The surface we are looking at belongs to a bacterial glyoxalase. It is built largely from loops, with stretches of helix among them, and it offers a binder a mix of aromatic rings, aliphatic side chains, acidic groups and exposed backbone.

Here is the target: MKKIAVILSGCGVFDGAEIHEAVLTLLNIELQGASYQCFAPNIDQHHVINHITGEEMSEKRNVLVESARIARGEIKDLKELNISEFDALALPGGFGAAKNLCDFALKGADCEINEDVANACRAFADAKKPAAYICIAPTIIPQVYAAGTLATIGNDLDTANGVNALGAAHQNCAVNDIIVDESAKVISTPAYMLATNIREAASGIEKAIAQLVKMS

And here is our starting design, a three-helix minibinder of 71 residues: GVEEIIEALKRRYEEMKERYPGESLLLYFFFAIEARYAKGRYGLSEEEFERLMELVREIRDRAMEEERRRR

Backbone model:
């Protein structure tokens, strides 16, 4: 049975992991006959957003604690991740991937990546273990993979330009499809960068996770 | 209708822009995702969605200009 590490970035599209994408990722891992273990960095959440109003709230939250809400409490600090125990990596999107895991949503091509996230993602890349990056999470790919690695965030020109400026090779991709860099063993798919409903997001995520498990 | 959605999103954008100066790129991404979600939620036609995307493109253009000035 293949075992997939899943890095979550909080709980909620505007300030953490996109909940639909995270749950669909976990579901599809199990549908492929694999198992998973969730991880998240133990850090302060960058923003806390009222998802009804879009306004920042004054309260403070922790990325690991919030991610536990998705994982039903079965989650570990990212520092505990030992890649030798896993066959593959998956990162669901949500603005937490671009606010908490790195700061692409804030700085674009001038962004920096959290050190523990970079270490984990690079460890899988260096070990030639496959990884899937979903939605805005593919903006992490150029920060941890060699220059010229294929990636997609869909078809948004300015986001694609940012990904290219960081050093990746962006390819446009339909919502129900995936981009695979065969040599780097990295998969990306647009999900909510293009999806207008959960069914559309699920179609690309299903393909991405099926490919991830196949390549494991 | 779509006009009411456009006006609500435009008002929300102006409020958030005032509260979060210098977060122009983040606001663009937020409203791009909101627009696509609105299409599915309200069953917008392609024509109605294109009218909504006009607002998103205006936000994008402001964000890109503000980013260029910060550099």
């Amino acid at each position: 049975m293949k075992k997939i590490a899943v890095i979550l970035s909080g709980c909620g599209v505007f300030d953490g992991a996109e909940i639909h994408e995270a749950v669909l990722t976990l579901l599809n891992i199990e549908l492929q006959g694999a198992s998973y273990q969730c991880f998240a960095p133990n850090i302060d959440q960058h923003h806390v957003i009222n998802h009804i109003t879009g306004e920042e709230m004054s309260e403070k939250r922790n990325v690991l604690v919030e991610s536990a809400r998705i994982a039903r409490g079965e989650i570990k600090d990212l520092k505990e991740l030992n890649i030798s125990e896993f066959d593959a990596l998956a990162l669901p999107g949500g603005f937490g991937a671009a606010k908490n895991l790195c700061d692409f949503a804030l700085k674009g091509a001038d962004c920096e990546i959290n050190e523990d996230v970079a270490n984990a993602c690079r460890a899988f890349a260096d070990a030639k273990k496959p990884a899937a990056y979903i939605c805005i999470a593919p903006t992490i790919i150029p920060q941890v993979y060699a220059a010229g690695t294929l990636a997609t965030i869909g078809n948004d020109l300015d986001t694609a330009n940012g990904v290219n400026a960081l050093g990746a090779a962006h390819q446009n991709c339909a919502v129900n499809d995936i981009i695979v860099d065969e040599s780097a063993k990295v998969i990306s798919t647009p999900a909510y960068m293009l999806a207008t409903n959960i069914r559309e997001a699920a179609s690309g995520i299903e393909k991405a996770i099926a490919q991830l498990v196949k390549m494991s | 209708g779509v006009e009411e959605i456009i006006e609500a999103l435009k008002r929300r954008y102006e409020e958030m822009k005032e509260r979060y100066p210098g977060e122009s790129l983040l606001l663009y991404f937020f409203f791009a995702i909101e627009a696509r979600y609105a299409k599915g939620r309200y069953g917008l036609s392609e024509e109605e969605f294109e009218r909504l995307m006009e607002l998103v493109r205006e936000i994008r253009d402001r964000a890109m200009e503000e980013e260029r000035r910060r550099r």

Every structure is computed, and every effect on binding is a prediction from the modelled interface, not a measurement. Each variant is made from the best design so far, which we call the parent.

## Variant 1: L25E

We begin on the binder's second helix, where L25 rests against the target's K107. The mutation L25E underperforms the parent in silico. The binder no longer settles into a reliable pose, so we have no new contacts to read. A glutamate beside a lysine looks attractive, but the leucine's nonpolar surface may matter more.

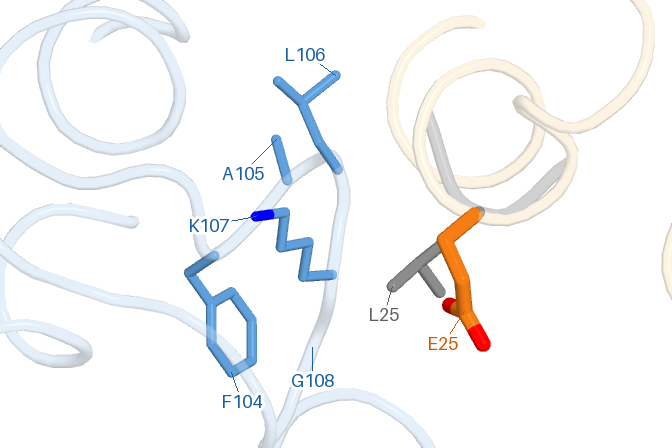
L25E beside target residues F104 to G108, with the old side chain in gray, the new one in orange and the target's residues in blue. Throughout, dashed lines are the polar contacts of just the one model drawn; only those that persist from model to model count as bonds in the text.

## Variant 2: I33F

Two turns along the same helix, I33 touches the target's F95. With I33F, the variant outperforms its parent in silico. The ring keeps F95 and also reaches the target's V13, C135 and M193, although the binder's L26 and F29 give up some contacts. The larger side chain probably fills a hydrophobic hollow that isoleucine only partly occupies. We carry I33F forward.

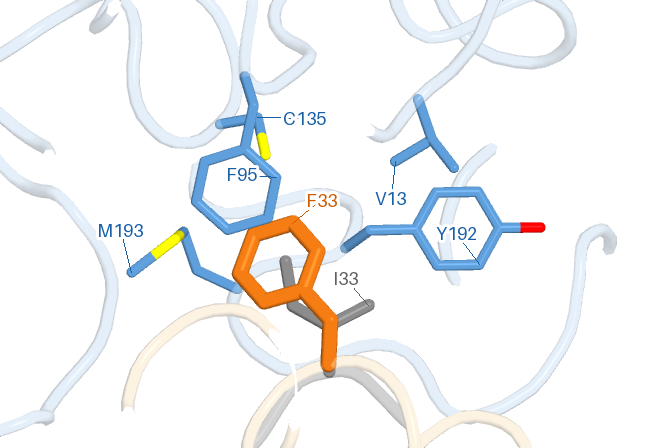
I33F among target residues V13, F95, C135, Y192 and M193.

## Variant 3: F33V

Now F33V puts a small, branched side chain in place of the ring that spans the target's V13, F95, C135 and M193. In silico, it underperforms. No dependable pose emerges, but the ranking fits the idea that size matters here, since phenylalanine beats both isoleucine and valine. F33 stays.

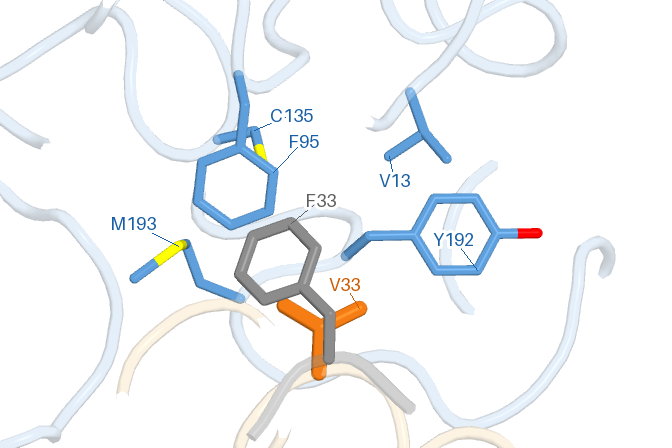
F33V with target residues V13, F95, C135, Y192 and M193.

## Variant 4: E34I

Next door, the binder's E34 lies against the target's F14, and E34I trades its charge for a hydrophobic group. The result is level with the parent in silico. Isoleucine finds no lasting contact with the target, while small gains and losses elsewhere may cancel out. We keep E34.

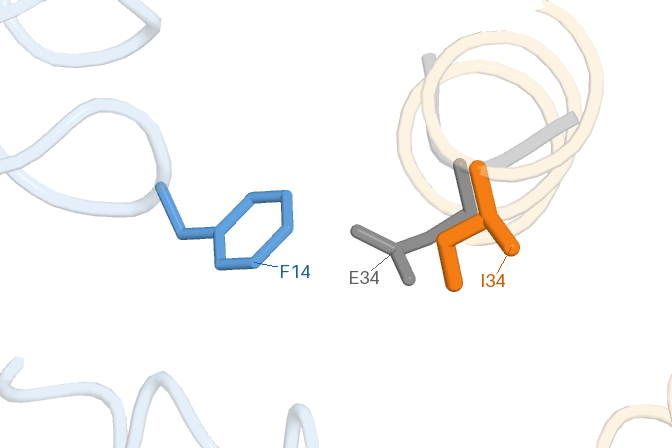
E34I next to the target's F14.

## Variant 5: G40N

Near the end of the second helix, G40 makes a backbone-to-backbone hydrogen bond with the target's T196. G40N gives it a side chain, and the variant underperforms in silico. Its pose is too uncertain to interpret. Perhaps the two backbones approach so closely that there is little room for anything but glycine.

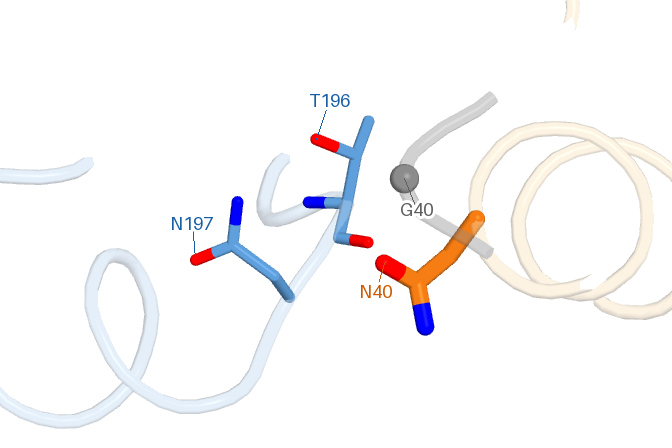
G40N near target residues T196 and N197.

## Variant 6: E15R

On the first helix, E15 has no stable contact in the parent, though in the starting design it sits near the target's E55, acid beside acid. E15R reverses the charge and outperforms the parent in silico. The arginine forms a salt bridge with E55, while the binder's R19 loses its own and Y20 lets go of the target's E56. Turning a likely repulsion into an attraction is a plausible explanation. E15R joins I33F in the parent.

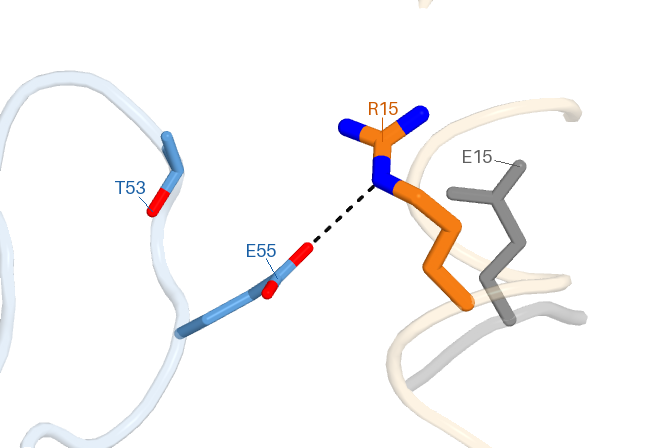
E15R with target residues T53 and E55.

## Variant 7: R36M

Back on the second helix, R36 does two jobs: it lies along the target's M193 and L194, and it hydrogen bonds to the backbone of Y192 and M193. R36M underperforms by a wide margin in silico. Methionine preserves the packing but cannot make those hydrogen bonds, and the binder's F33 loses touch with Y192. This suggests that arginine's polar tip is what anchors it to this target loop.

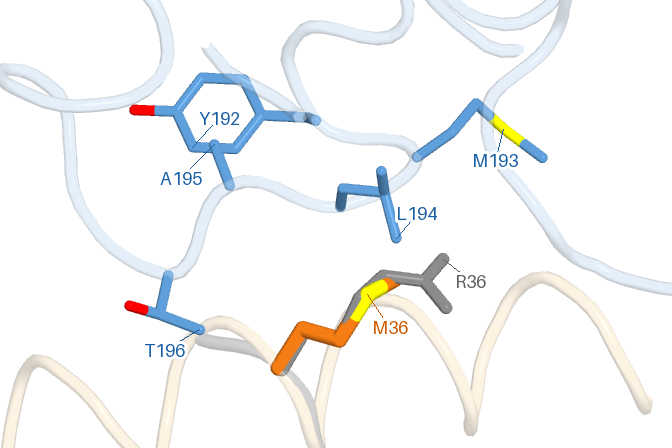
R36M against target residues Y192 to T196.

## Variant 8: M64R

On the third helix, M64 touches the target's D158 in the starting design but has no consistent partner in the current parent. We try M64R, and in silico it far outperforms the parent. R64 forms a salt bridge with D158, and the binder's R60 shifts from bridging that aspartate to packing against it. Contacts also return between binder Y20 and target E56, and between binder L26 and target L106. Position 64 may simply be well placed to pair with this acid. The parent now carries I33F, E15R and M64R.

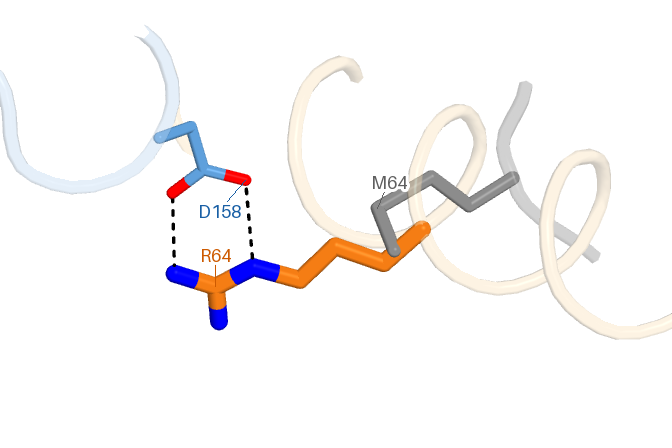
M64R beside the target's D158, with the old binder laid onto the new pose.

## Variant 9: Y37D

Y37, on the second helix, nestles against the target's H20 and Y192. Y37D replaces the ring with a short acid, and it underperforms badly in silico. Aspartate only grazes the target's T196, and the binder's L26, F33 and E34 lose contacts too. The missing aromatic packing is the likely cause, though the added charge could contribute.

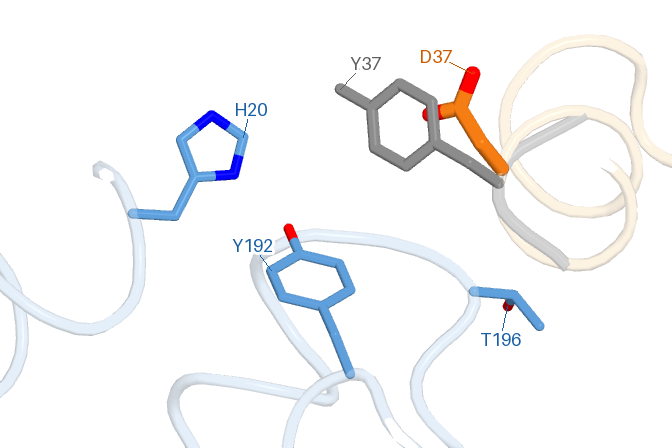
Y37D with target residues H20, Y192 and T196.

## Variant 10: L25Q

In this parent, L25 just brushes the target from F104 to G108. L25Q offers a polar but neutral side chain. In silico, the variant strongly underperforms. Glutamine does rest on the target's A105, but the binder's Y20 loses its backbone hydrogen bond to the target's E56. Since glutamate and glutamine both fall short, negative charge alone is unlikely to be the trouble.

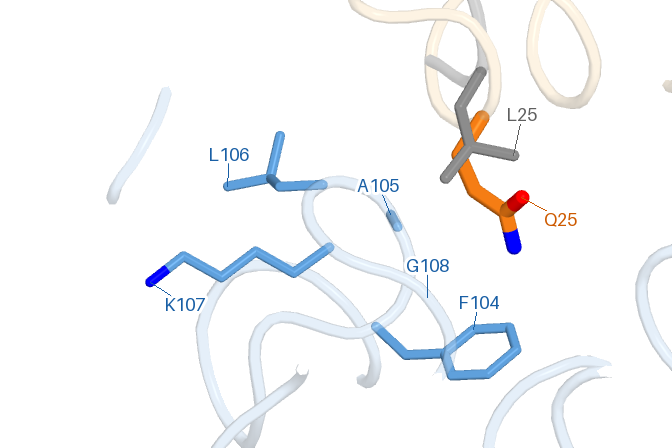
L25Q alongside target residues F104 to G108.

## Variant 11: K10R

K10, on the first helix, makes no sustained contact with the target. K10R swaps one positive side chain for another and roughly matches the parent in silico. Arginine finds no partner either, as we might expect for a position away from the interface. The parent keeps K10.

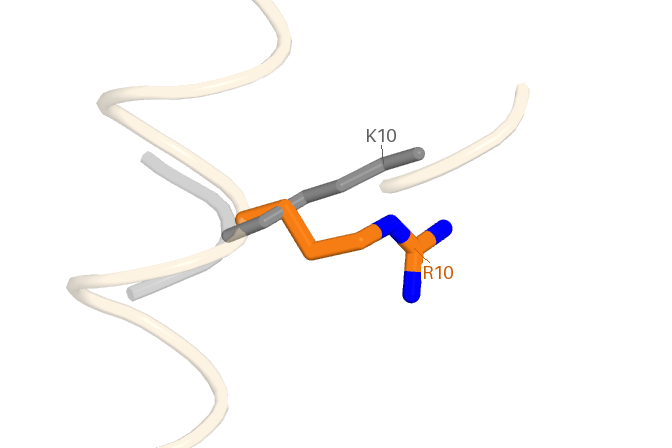
K10R, with no target residue close enough to be drawn.

## Variant 12: M16R

Further along that helix, M16 lightly touches the target's G54 and E55. M16R brings another positive charge toward this acidic loop, and it underperforms heavily in silico. Arginine gains a hydrogen bond to the backbone of G54, while packing is lost between binder E34 and target F14, and between binder R60 and target D158. These contacts do not readily explain so large a drop.

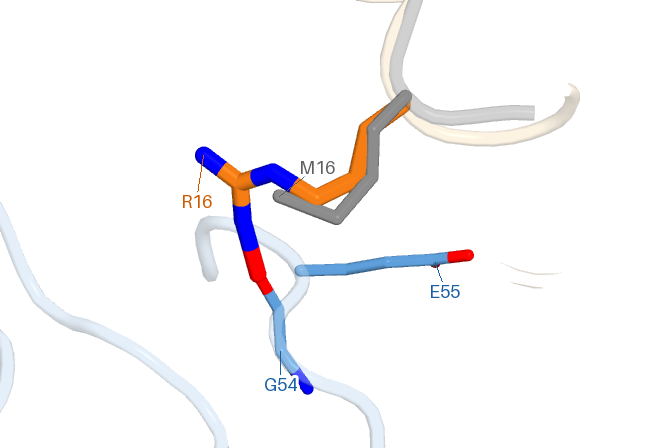
M16R near target residues G54 and E55.

## Variant 13: Y20N

In the loop after the first helix, Y20 hydrogen bonds to the backbone of the target's E56. Shortening it with Y20N gives a variant that underperforms in silico. Asparagine can donate hydrogen bonds too, but here it only skims E56. It probably lacks tyrosine's reach.

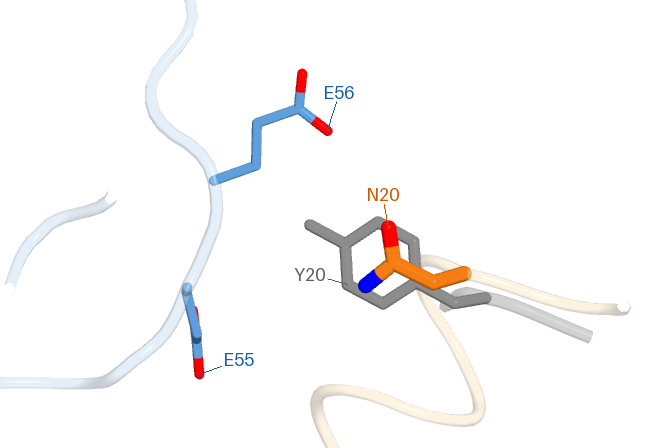
Y20N with target residues E55 and E56.

## Variant 14: G40S

We return to the binder's G40, now only in glancing contact with the target's T196. G40S adds a very small side chain. In silico, it underperforms by a long way. Serine presses against the target's N197, yet that new contact brings no net benefit. Taken with the asparagine variant, this suggests that the end of the helix fits best with no side chain here.

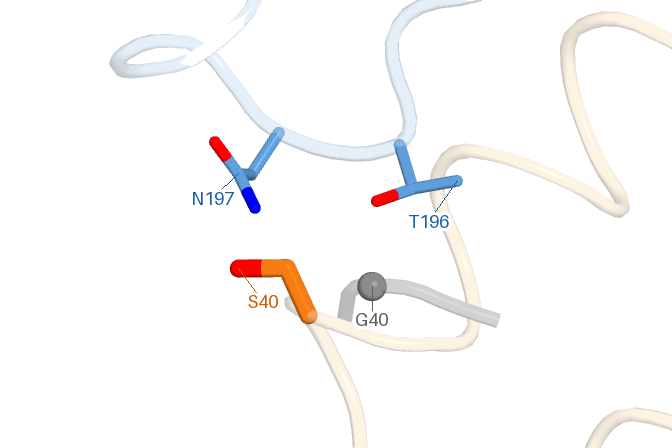
G40S beside target residues T196 and N197.

## Variant 15: L25P

L25P puts proline early in the second helix, where leucine skirts the target's F104 to G108. The variant markedly underperforms in silico. Proline keeps most of those light contacts, but the binder's Y20 and R36 lose hydrogen bonds to the target backbone. Its rigid ring may shift how the helix sits. All three replacements point to a preference for leucine's size and nonpolar character, although its faint contacts leave the reason uncertain.

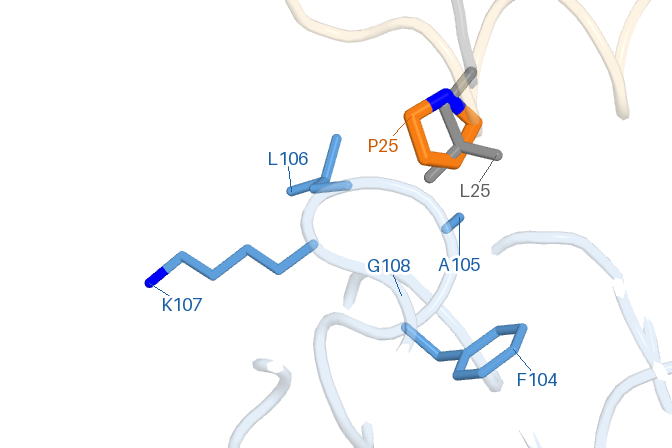
L25P with target residues F104 to G108.

## Variant 16: Y37N

Y37N places a neutral amide where the binder's tyrosine meets the target's H20 and Y192. It sharply underperforms the parent in silico. Like aspartate, asparagine leaves both rings and hardly reaches the target's T196. The charged and neutral replacements fare alike, so loss of the aromatic ring is the simplest reading.

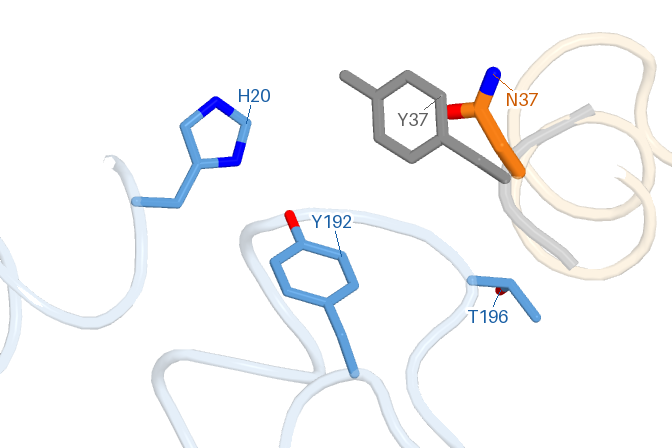
Y37N among target residues H20, Y192 and T196.

## Variant 17: K39V

K39, late in the second helix, leans on the target's T196. With K39V, the design underperforms severely in silico. Valine still contacts T196, so that interaction does not account for the result. The binder's R36, however, loses its hydrogen bond to the backbone of the target's Y192. A beta-branched residue is less at home in a helix and may disturb the local geometry.

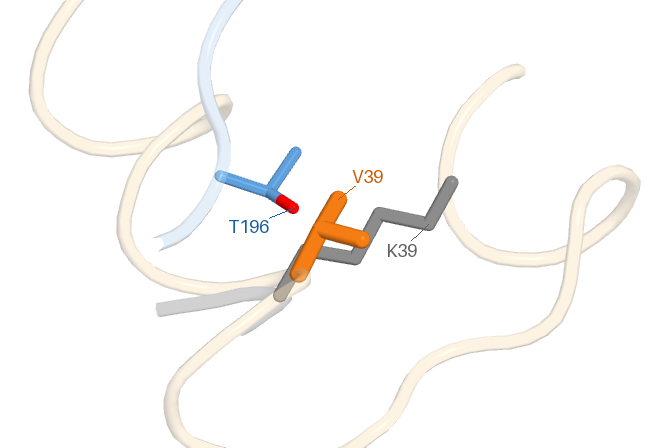
K39V next to the target's T196.

## Variant 18: M16N

M16N puts a short, polar side chain where the binder's methionine grazes the target's G54 and E55. In silico, it greatly underperforms. Asparagine keeps only a slight touch on G54, and the binder's Y20 loses its hydrogen bond to the target's E56. With arginine also falling short, methionine may be providing nonpolar bulk that supports this corner of the binder, something its target contacts alone cannot show.

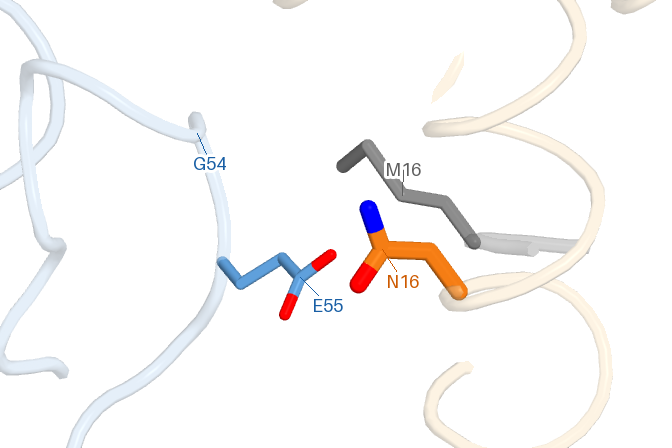
M16N with target residues G54 and E55.

## What this target wants

The best design of the series is variant 8, which combines I33F, E15R and M64R. It far outperforms the start in silico, and its interface is predicted with confidence.

Here is its sequence: GVEEIIEALKRRYERMKERYPGESLLLYFFFAFEARYAKGRYGLSEEEFERLMELVREIRDRAREEERRRR

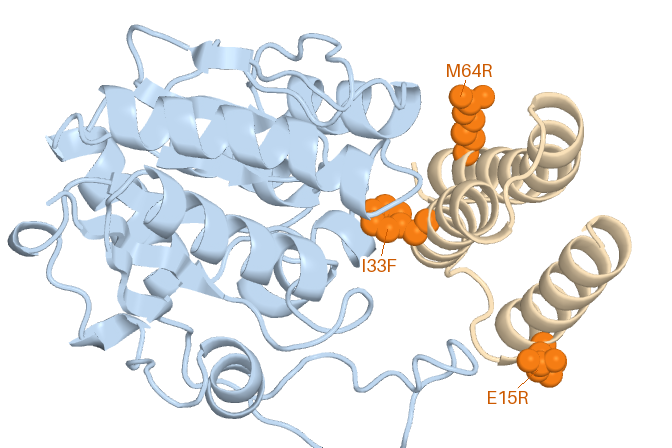
The whole final complex, with the target in pale blue, the binder in pale orange and the side chains that differ from the start as orange spheres.

The predictions favor an aromatic core on the binder's second helix. F33 sits among the target's V13, F14, F95, C135, Y192 and M193, and Y37 meets the target's H20 and Y192. The binder's F29 and F30 extend that core, though no variant tests them. Beside it, the preference is for arginine at 36, which both packs and bonds to the target backbone, followed by lysine at 39 and glycine at 40.

Around the core, the predictions favor arginines that face particular acids: binder R15 with target E55, and binder R64 with target D158. They also favor a tyrosine at 20, long enough to reach the backbone of the target's E56, and the nonpolar M16 and L25, however modest their contacts look.

They argue against smaller side chains at 20, 33 or 37, polar ones at 16 or 25, proline at 25, methionine at 36, valine at 39, and even a serine at 40. And positive charge is no general remedy: arginine improves predicted binding at 15 and 64, makes little difference at 10, and costs a great deal at 16.